Fitting a Minibinder to a LysR Family Regulator

A small patch of nonpolar side chains, ringed by serines, a glutamine and charged groups, poses two problems at once. A binder must cover the greasy part while giving the surrounding polar groups partners to replace the water they lose. Such a site is found on the target here, a LysR family transcriptional regulator from Pseudomonas viridiflava, whose sequence as shown may represent a single domain. All structures and binding outcomes below are computed, and none has been measured.

Target sequence: MINHPQHKKYFAMRRLNLNHLHTFSLVIAHGSFSAAAERLHLTQPAVSLQVRQLEDQLNLRLIERVGKRLKPTSAGGALLQHISRTAAVVEDTLL

Starting binder, a 64-residue minibinder: MSEELRQLAENSYRAYLDPGMPEEFKKIVKAFGREGYSAEEIYDILLEYTGQVDLEEIEEHLAE

Backbone model:
């Protein structure tokens, strides 16, 4: 990946880990770090660390607690839309 | 602050935000309380690690 067409995007994007993006999307989809951890066959601390590392790289909070519920922040919602749009583009290209 | 409490403060991110771990956050707050920290001190400390704690919730945990 580093030496492929994404060289300039690598410089801008080298802080983002695709596994961390996937983990973040699953945490939101399942509503907790614990539920995402079961899905990924990881521990809850490993999942939460991946999400926190993503937040630190972006210098943005992506997840918030509202009452007893875990929800995306505004920035988290925007990131989810980009993740979904990228997946849709790849799927469309492969068809 | 001791290294043990620092580790608990770091763990508060996942404990506070995860609906599946409500007792873990309470245990962290109580550990700080046993070391003599006030609710306001605990709020200030944990806010740095979580970005979003509730002082009233911390006060409730200390009162149990």
């Amino acid at each position: 990946m580093i030496n492929h067409p994404q060289h300039k995007k690598y410089f801008a994007m080298r802080r983002l880990n695709l596994n961390h993006l996937h983990t973040f999307s699953l945490v939101i989809a399942h509503g907790s770090f614990s539920a995402a951890a079961e899905r990924l066959h990881l521990t809850q601390p490993a999942v939460s660390l991946q999400v926190r590392q993503l937040e630190d790289q972006l210098n943005l909070r992506l997840i918030e607690r509202v009452g007893k519920r875990l929800k995306p922040t505004s920035a988290g919602g925007a990131l989810l839309q980009h993740i979904s749009r990228t997946a849709a583009v790849v799927e469309d290209t492969l068809l | 602050m001791s290294e043990e409490l620092r580790q608990l403060a770091e763990n508060s991110y996942r404990a506070y935000l995860d609906p599946g771990m409500p007792e873990e956050f309470k245990k962290i707050v109580k550990a700080f309380g046993r070391e003599g920290y006030s609710a306001e001190e605990i709020y200030d400390i944990l806010l740095e690690y979580t970005g979003q704690v509730d002082l009233e919730e911390i006060e409730e945990h200390l009162a149990e």

The binder's first helix and the following loop lie against the target's Phe33, while residues later in the binder reach a target strand bearing Ile63, Glu64 and Arg65. Substitutions are always in the binder. Each variant is made from, and compared with, the baseline, the best design up to that point.

The first variant is M21K, in the loop after the first helix, where methionine packs against the target's Gln44. The predicted effect is negative. Lysine forms a hydrogen bond to Gln44, but the binder's Asp18 loses its bond to the backbone of target Ser34, and its Arg14 leaves target Pro45. The new bond apparently does not repay these losses.

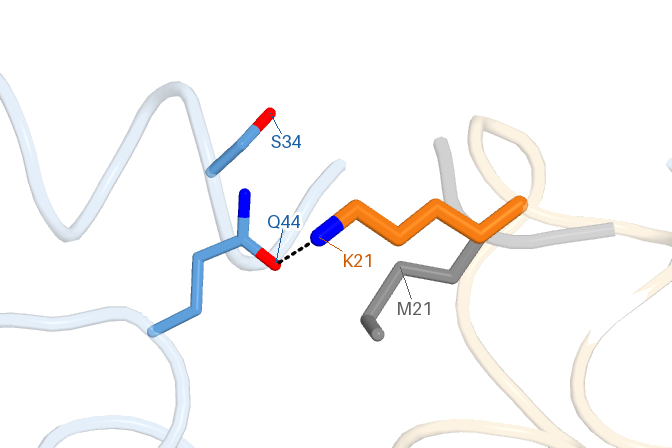
Close-up of M21K with target Ser34 and Gln44, showing the old side chain in gray, the new one in orange and target residues in blue. Throughout, dashed lines are the polar contacts of just the one model drawn; the text follows the consensus of the predictions, so the two can differ.

In R14G+P22E, the first-helix arginine being replaced lies against target Phe33, Gln44, Pro45 and Ser48 and hydrogen-bonds to Gln44. The proline, in the second helix, has no lasting contact. Here the predicted effect is positive, and the pair enters the baseline. Gly14 bonds to Gln44 through its backbone, Glu22 grazes target Lys68, and the binder's Asp18 gains a bond to target Ser32. Removing a positive charge and adding a negative one may suit a site rich in basic residues, although the two contributions cannot be separated.

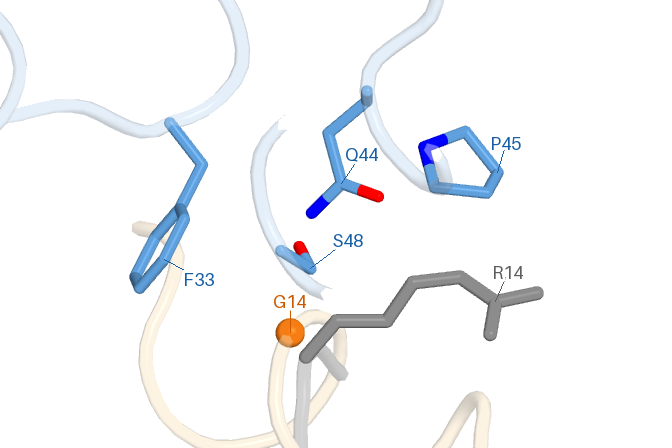
Close-up of R14G with target Phe33, Gln44, Pro45 and Ser48.

Next comes N11Y+Y16G+M21T+T50W. In the first helix, Asn11 has no regular partner, while Tyr16 packs on and hydrogen-bonds to target Arg65. Met21 rests on target Gln44, and Thr50, in the third helix, only brushes target Arg61. The predicted effect is strongly negative, and no reliable bound arrangement emerges. Stripping the ring from position 16 is a plausible cause, but any of the four could contribute.

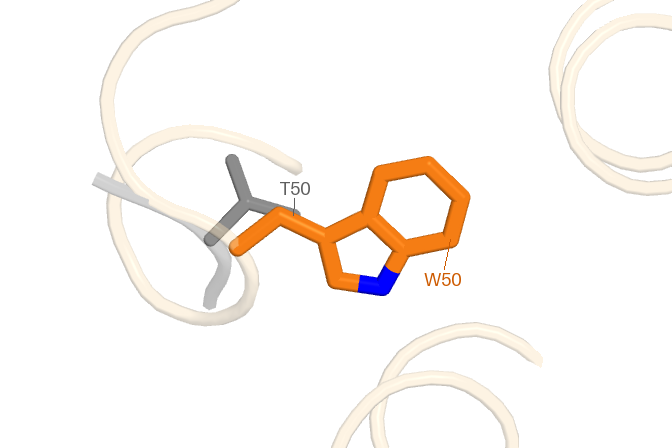
Close-up of T50W, with no target residue near enough to be drawn.

T50S alone removes a methyl group from that threonine at the edge of target Arg61. This has a large negative predicted effect, and the binder cannot be placed with confidence. So faint a contact does not explain the result. Threonine may instead help shape the binder where its third helix leads into a loop.

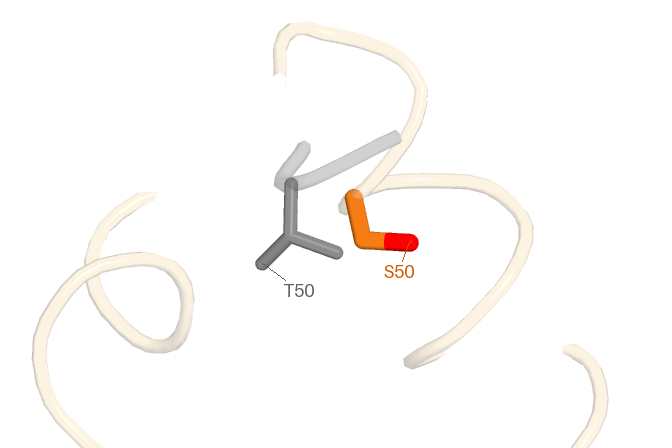
Close-up of T50S, with no target residue within drawing range.

Q52M+E57L exchanges two polar residues for nonpolar ones. The binder's Gln52, in that loop, hydrogen-bonds to the backbone of target Ile63 and Arg65 and packs on Glu64, while its fourth-helix Glu57 forms a salt bridge with Arg65. The predicted effect is sharply negative. Met52 retains only the packing, Leu57 hardly reaches Arg65, and the binder's Tyr16 now bonds to that arginine through the backbone. A strand's exposed backbone and a charged arginine probably need polar partners, which neither new side chain supplies.

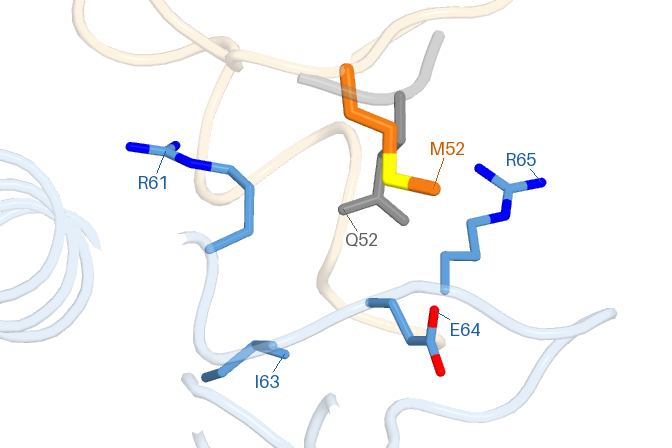
Close-up of Q52M with target Arg61, Ile63, Glu64 and Arg65.

L17Y changes a first-helix leucine that sits against target Phe33, Glu64 and Arg65. Its predicted effect is positive, so Tyr17 joins the baseline. The ring keeps all three neighbors and adds target Ile63. Nearby, the binder's Gln52 gives up its Ile63 bond and Glu64 packing to lie against Arg65, and its Tyr16 loses a hydrogen bond to Arg65. The larger aromatic side chain seems to cover the nonpolar patch well enough to outweigh those losses.

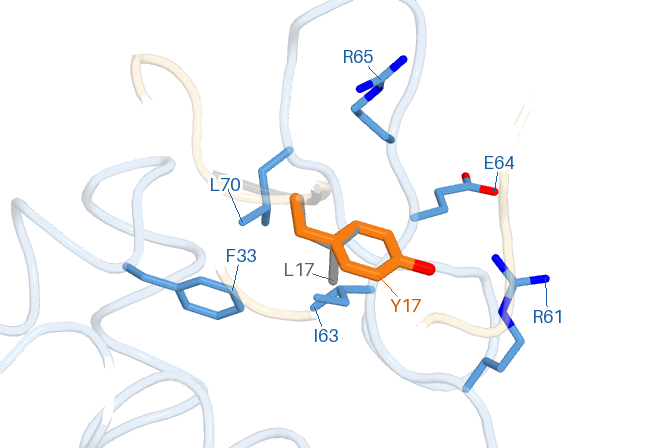
Close-up of L17Y with target Phe33, Arg61, Ile63, Glu64, Arg65 and Leu70.

Y17L+Y49L replaces that tyrosine along with the third-helix Tyr49, which has a backbone hydrogen bond to target Arg52. A strongly negative effect is predicted. Leu17 touches target Leu70 but no longer Ile63, and Leu49 keeps only a glancing contact with Arg52. A new salt bridge from binder Glu22 to target Lys68 does not compensate. The drop exceeds the earlier gain from L17Y, which suggests that Tyr49 also matters.

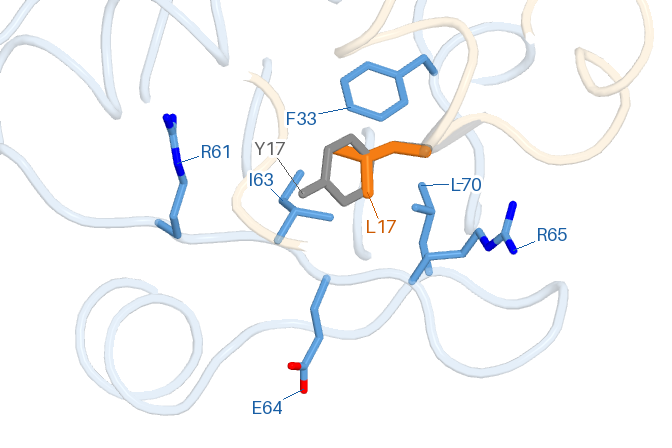
Close-up of Y17L with target Phe33, Arg61, Ile63, Glu64, Arg65 and Leu70.

In S12A+G20D+M21K+D44E, only the loop's Met21 starts with a steady contact, against target Gln44. Ser12 in the first helix, Gly20 in the loop and Asp44 in the third helix have none. The predicted effect is positive, and all four are carried forward. Asp20 hydrogen-bonds to target Ser32 and packs on Ser34, Lys21 packs on Gln44, and Ala12 and Glu44 make no lasting contact. The binder's Glu22 settles against target Lys68, while its Asp18 loses bonds to target Ser32 and the Phe33 backbone, and its Pro19 leaves target Leu70. A carboxylate suits a serine hydroxyl, making Asp20 an attractive explanation, but it is not tested alone. M21K, unfavorable earlier, is evidently acceptable in this setting.

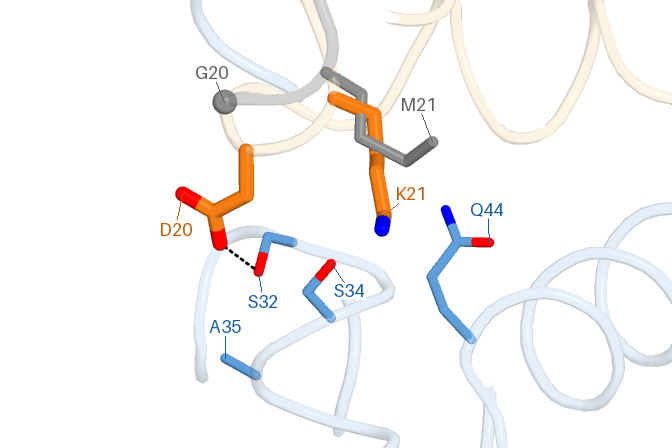
Close-up of M21K and G20D with target Ser32, Ser34, Ala35 and Gln44.

P19L+G51E alters two loops. Pro19 rests on target Ser32, and Gly51 makes a backbone hydrogen bond to target Arg61. The pair's predicted effect is heavily negative, leaving no dependable model of the complex. Proline restricts the backbone and glycine permits unusual turns, so either replacement could distort a contact loop.

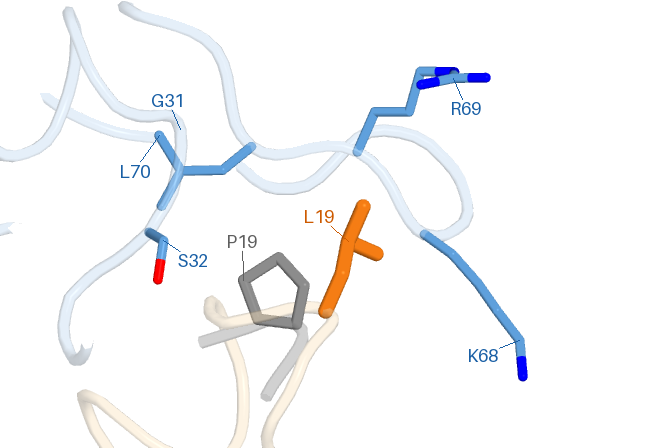
Close-up of P19L with target Gly31, Ser32, Lys68, Arg69 and Leu70.

G14R+H61F restores arginine where glycine bonds through its backbone to target Gln44, and replaces a fourth-helix histidine that has no steady partner. The predicted effect is neutral, and the baseline stands. Arg14 keeps the backbone bond and packs on target Phe33, Gln44 and Pro45, but the binder's Tyr13 loses touch with target Ile63. The new Phe61 finds no partner. Extra packing at position 14 brings no evident benefit here, and glycine does not appear essential.

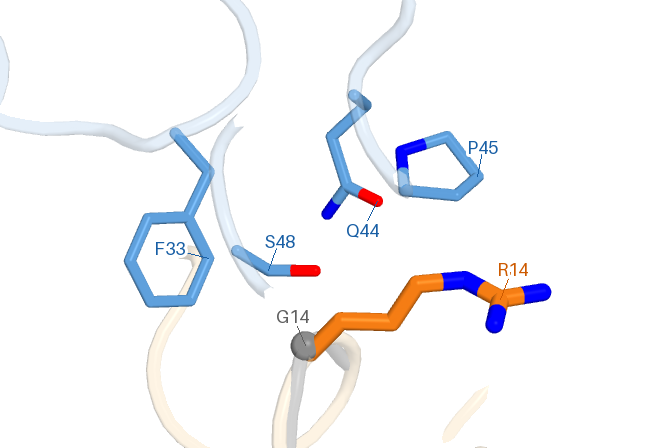
Close-up of G14R with target Phe33, Gln44, Pro45 and Ser48.

Y13Q changes a first-helix tyrosine that packs against target Phe33, Ser48, Arg52, Glu55 and Ile63 and hydrogen-bonds to Glu55. The predicted effect of this single substitution is large and negative, with no convincing bound position remaining. Glutamine can form hydrogen bonds but lacks a broad, rigid ring, so tyrosine probably serves as an anchor.

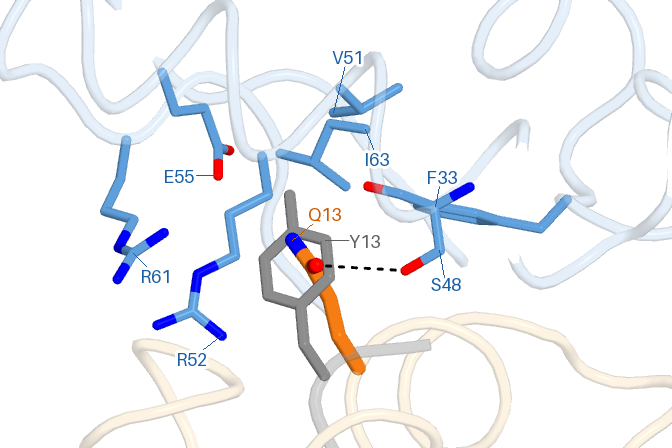
Close-up of Y13Q with target Phe33, Ser48, Val51, Arg52, Glu55, Arg61 and Ile63.

Y16R+E57A involves two partners of target Arg65. Tyr16 packs against it and bonds to it through the backbone, while Glu57 provides the salt bridge. Again the predicted effect is strongly negative, and the placement of the binder becomes uncertain. Adding a positive charge near Arg65 while removing its counterion is likely to be costly, though neither step is isolated.

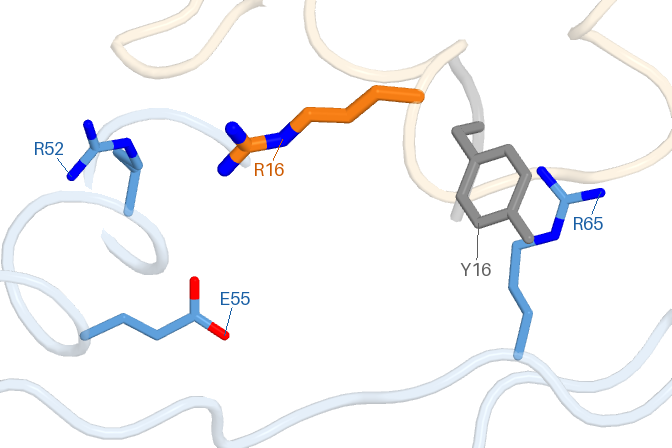
Close-up of Y16R with target Arg52, Glu55 and Arg65.

Y16Q+Y17H+E22T+Y49Q reaches across the interface. Tyr16 lies on target Arg65, Tyr17 covers target Phe33 and the strand, Glu22 pairs with target Lys68, and Tyr49 skims target Arg52. Together they have a severely negative predicted effect, and no trustworthy complex results. Three tyrosines and a salt bridge disappear at once, so the cost cannot be assigned to one position.

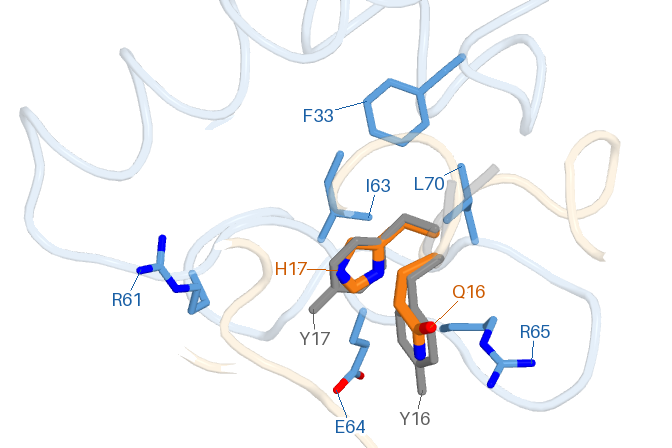
Close-up of Y17H and Y16Q with target Phe33, Arg61, Ile63, Glu64, Arg65 and Leu70.

Y16H, by itself, puts a smaller ring in place of the tyrosine lying along target Arg65. The predicted effect is markedly negative. The binder shifts position, leaving His16 in faint contact with target Gln81. Tyrosine's broader face probably supports the arginine in a way histidine cannot, consistent with the poor showing of the variants carrying glycine, arginine or glutamine here.

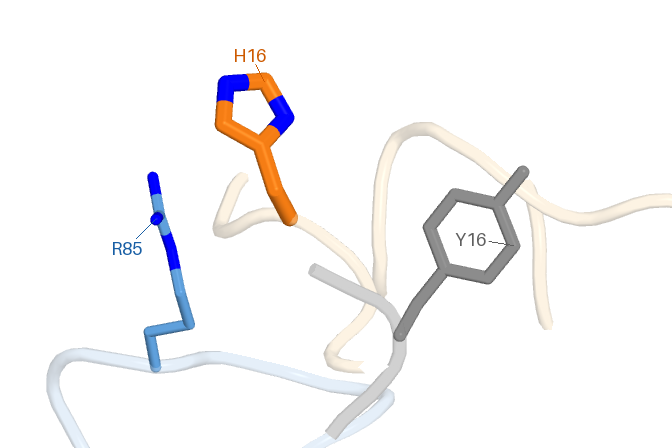
Close-up of Y16H with target Arg85.

In G14R+Y17D+D18Y+E22N, Gly14 starts out bonded to target Gln44, Tyr17 covers the nonpolar patch, and Glu22 pairs with target Lys68. Asp18, in the loop, packs on target Phe33 and hydrogen-bonds to Gln44 and to both the side chain and backbone of Ser34. The prediction is a large negative effect, without a credible bound arrangement. Since G14R was tolerated before, suspicion falls on the others, particularly a charge placed on the nonpolar patch and a bulky ring placed in a close hydrogen-bond network.

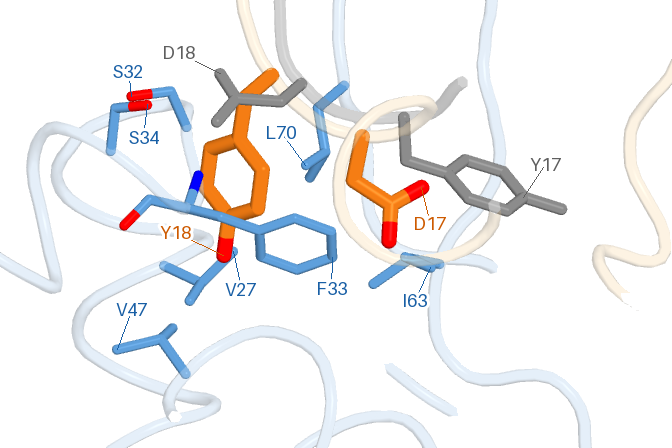
Close-up of Y17D and D18Y with target Val27, Ser32, Phe33, Ser34, Val47, Ile63 and Leu70.

D20E lengthens the loop residue that bonds to target Ser32 and packs on Ser34. The predicted effect is negligible, and Asp20 stays. Glutamate makes the same contacts, suggesting that the position has room for either acid.

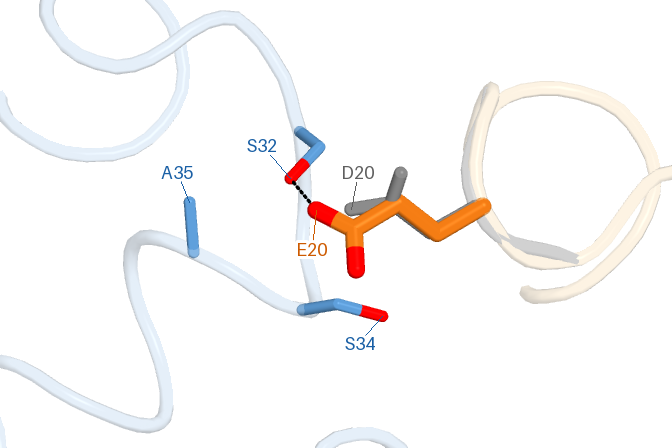
Close-up of D20E with target Ser32, Ser34 and Ala35.

G14Y+E22R+R34K+Q52K changes the glycine bonded to target Gln44, the glutamate paired with target Lys68, and a second-helix arginine without steady contacts. It also replaces Gln52, which now packs on target Arg65 and bonds to its backbone and to Arg61. The predicted effect is negative by a wide margin. Tyr14 packs on target Phe33, Pro45 and Ser48, but Arg22 brings its charge close to target Arg65, and neither new lysine holds a contact. The binder's Asp18 gains a bond to the target's Phe33 backbone while losing bonds to Ser34 and Gln44. Charge repulsion and forfeited hydrogen bonds probably both contribute.

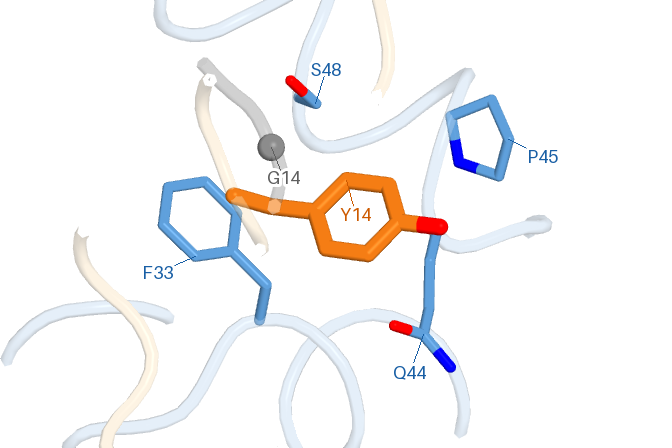
Close-up of G14Y with target Phe33, Gln44, Pro45 and Ser48.

Y13W+E57Y replaces the tyrosine that spans target Phe33 and Glu55, together with the glutamate paired with target Arg65. The predicted effect proves strongly negative. Trp13 packs broadly and reaches target Val51, but loses the hydrogen bond to Glu55. Tyr57 packs on and bonds to Arg65 without supplying a countercharge, and the binder's Glu22 loses its packing on target Lys68. Added aromatic surface seems a poor exchange for these specific polar pairings.

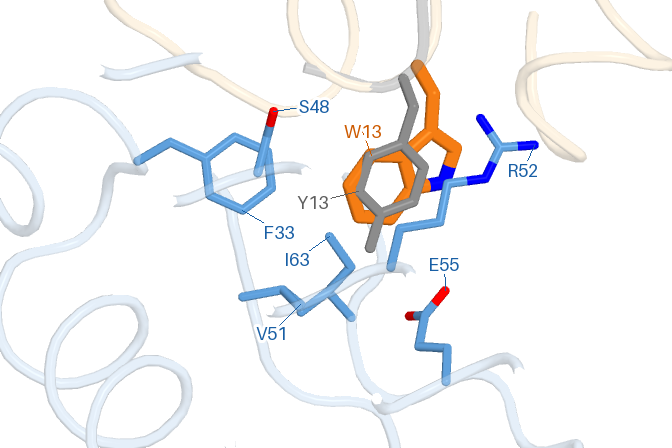
Close-up of Y13W with target Phe33, Ser48, Val51, Arg52, Glu55 and Ile63.

The best design overall therefore carries S12A+R14G+L17Y+G20D+M21K+P22E+D44E. Its predicted binding is far better than that of the starting design, and its interface is modelled with confidence.

Final binder: MSEELRQLAENAYGAYYDPDKEEEFKKIVKAFGREGYSAEEIYEILLEYTGQVDLEEIEEHLAE

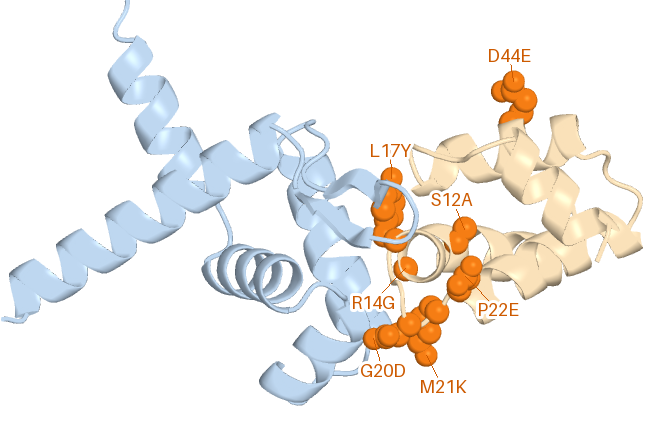
The final complex, with the target in pale blue, the binder in pale orange and side chains that differ from the start as orange spheres.

For this target, the predictions favor three tyrosines on the binder's first helix. Tyr13 covers target Phe33 and Ile63 while bonding to Glu55, Tyr17 extends that cover along the strand, and Tyr16 lies against Arg65. Around them, the favored partners are polar and often acidic: Asp18 for target Ser34 and Gln44, either acid at position 20 for Ser32, Glu22 for Lys68, Gln52 for Arg61 and the strand backbone, and Glu57 for Arg65. Several of these assignments rest on combined substitutions and are less certain than those for the tyrosines.

Position 14 appears to accept glycine or arginine. The predictions favor keeping Thr50 and, more tentatively, Pro19, Tyr49 and Gly51, despite their modest contacts. They argue against shrinking the three tyrosines, bringing positive charge near the target's Arg65, and trading hydrogen bonds or salt bridges for nonpolar bulk.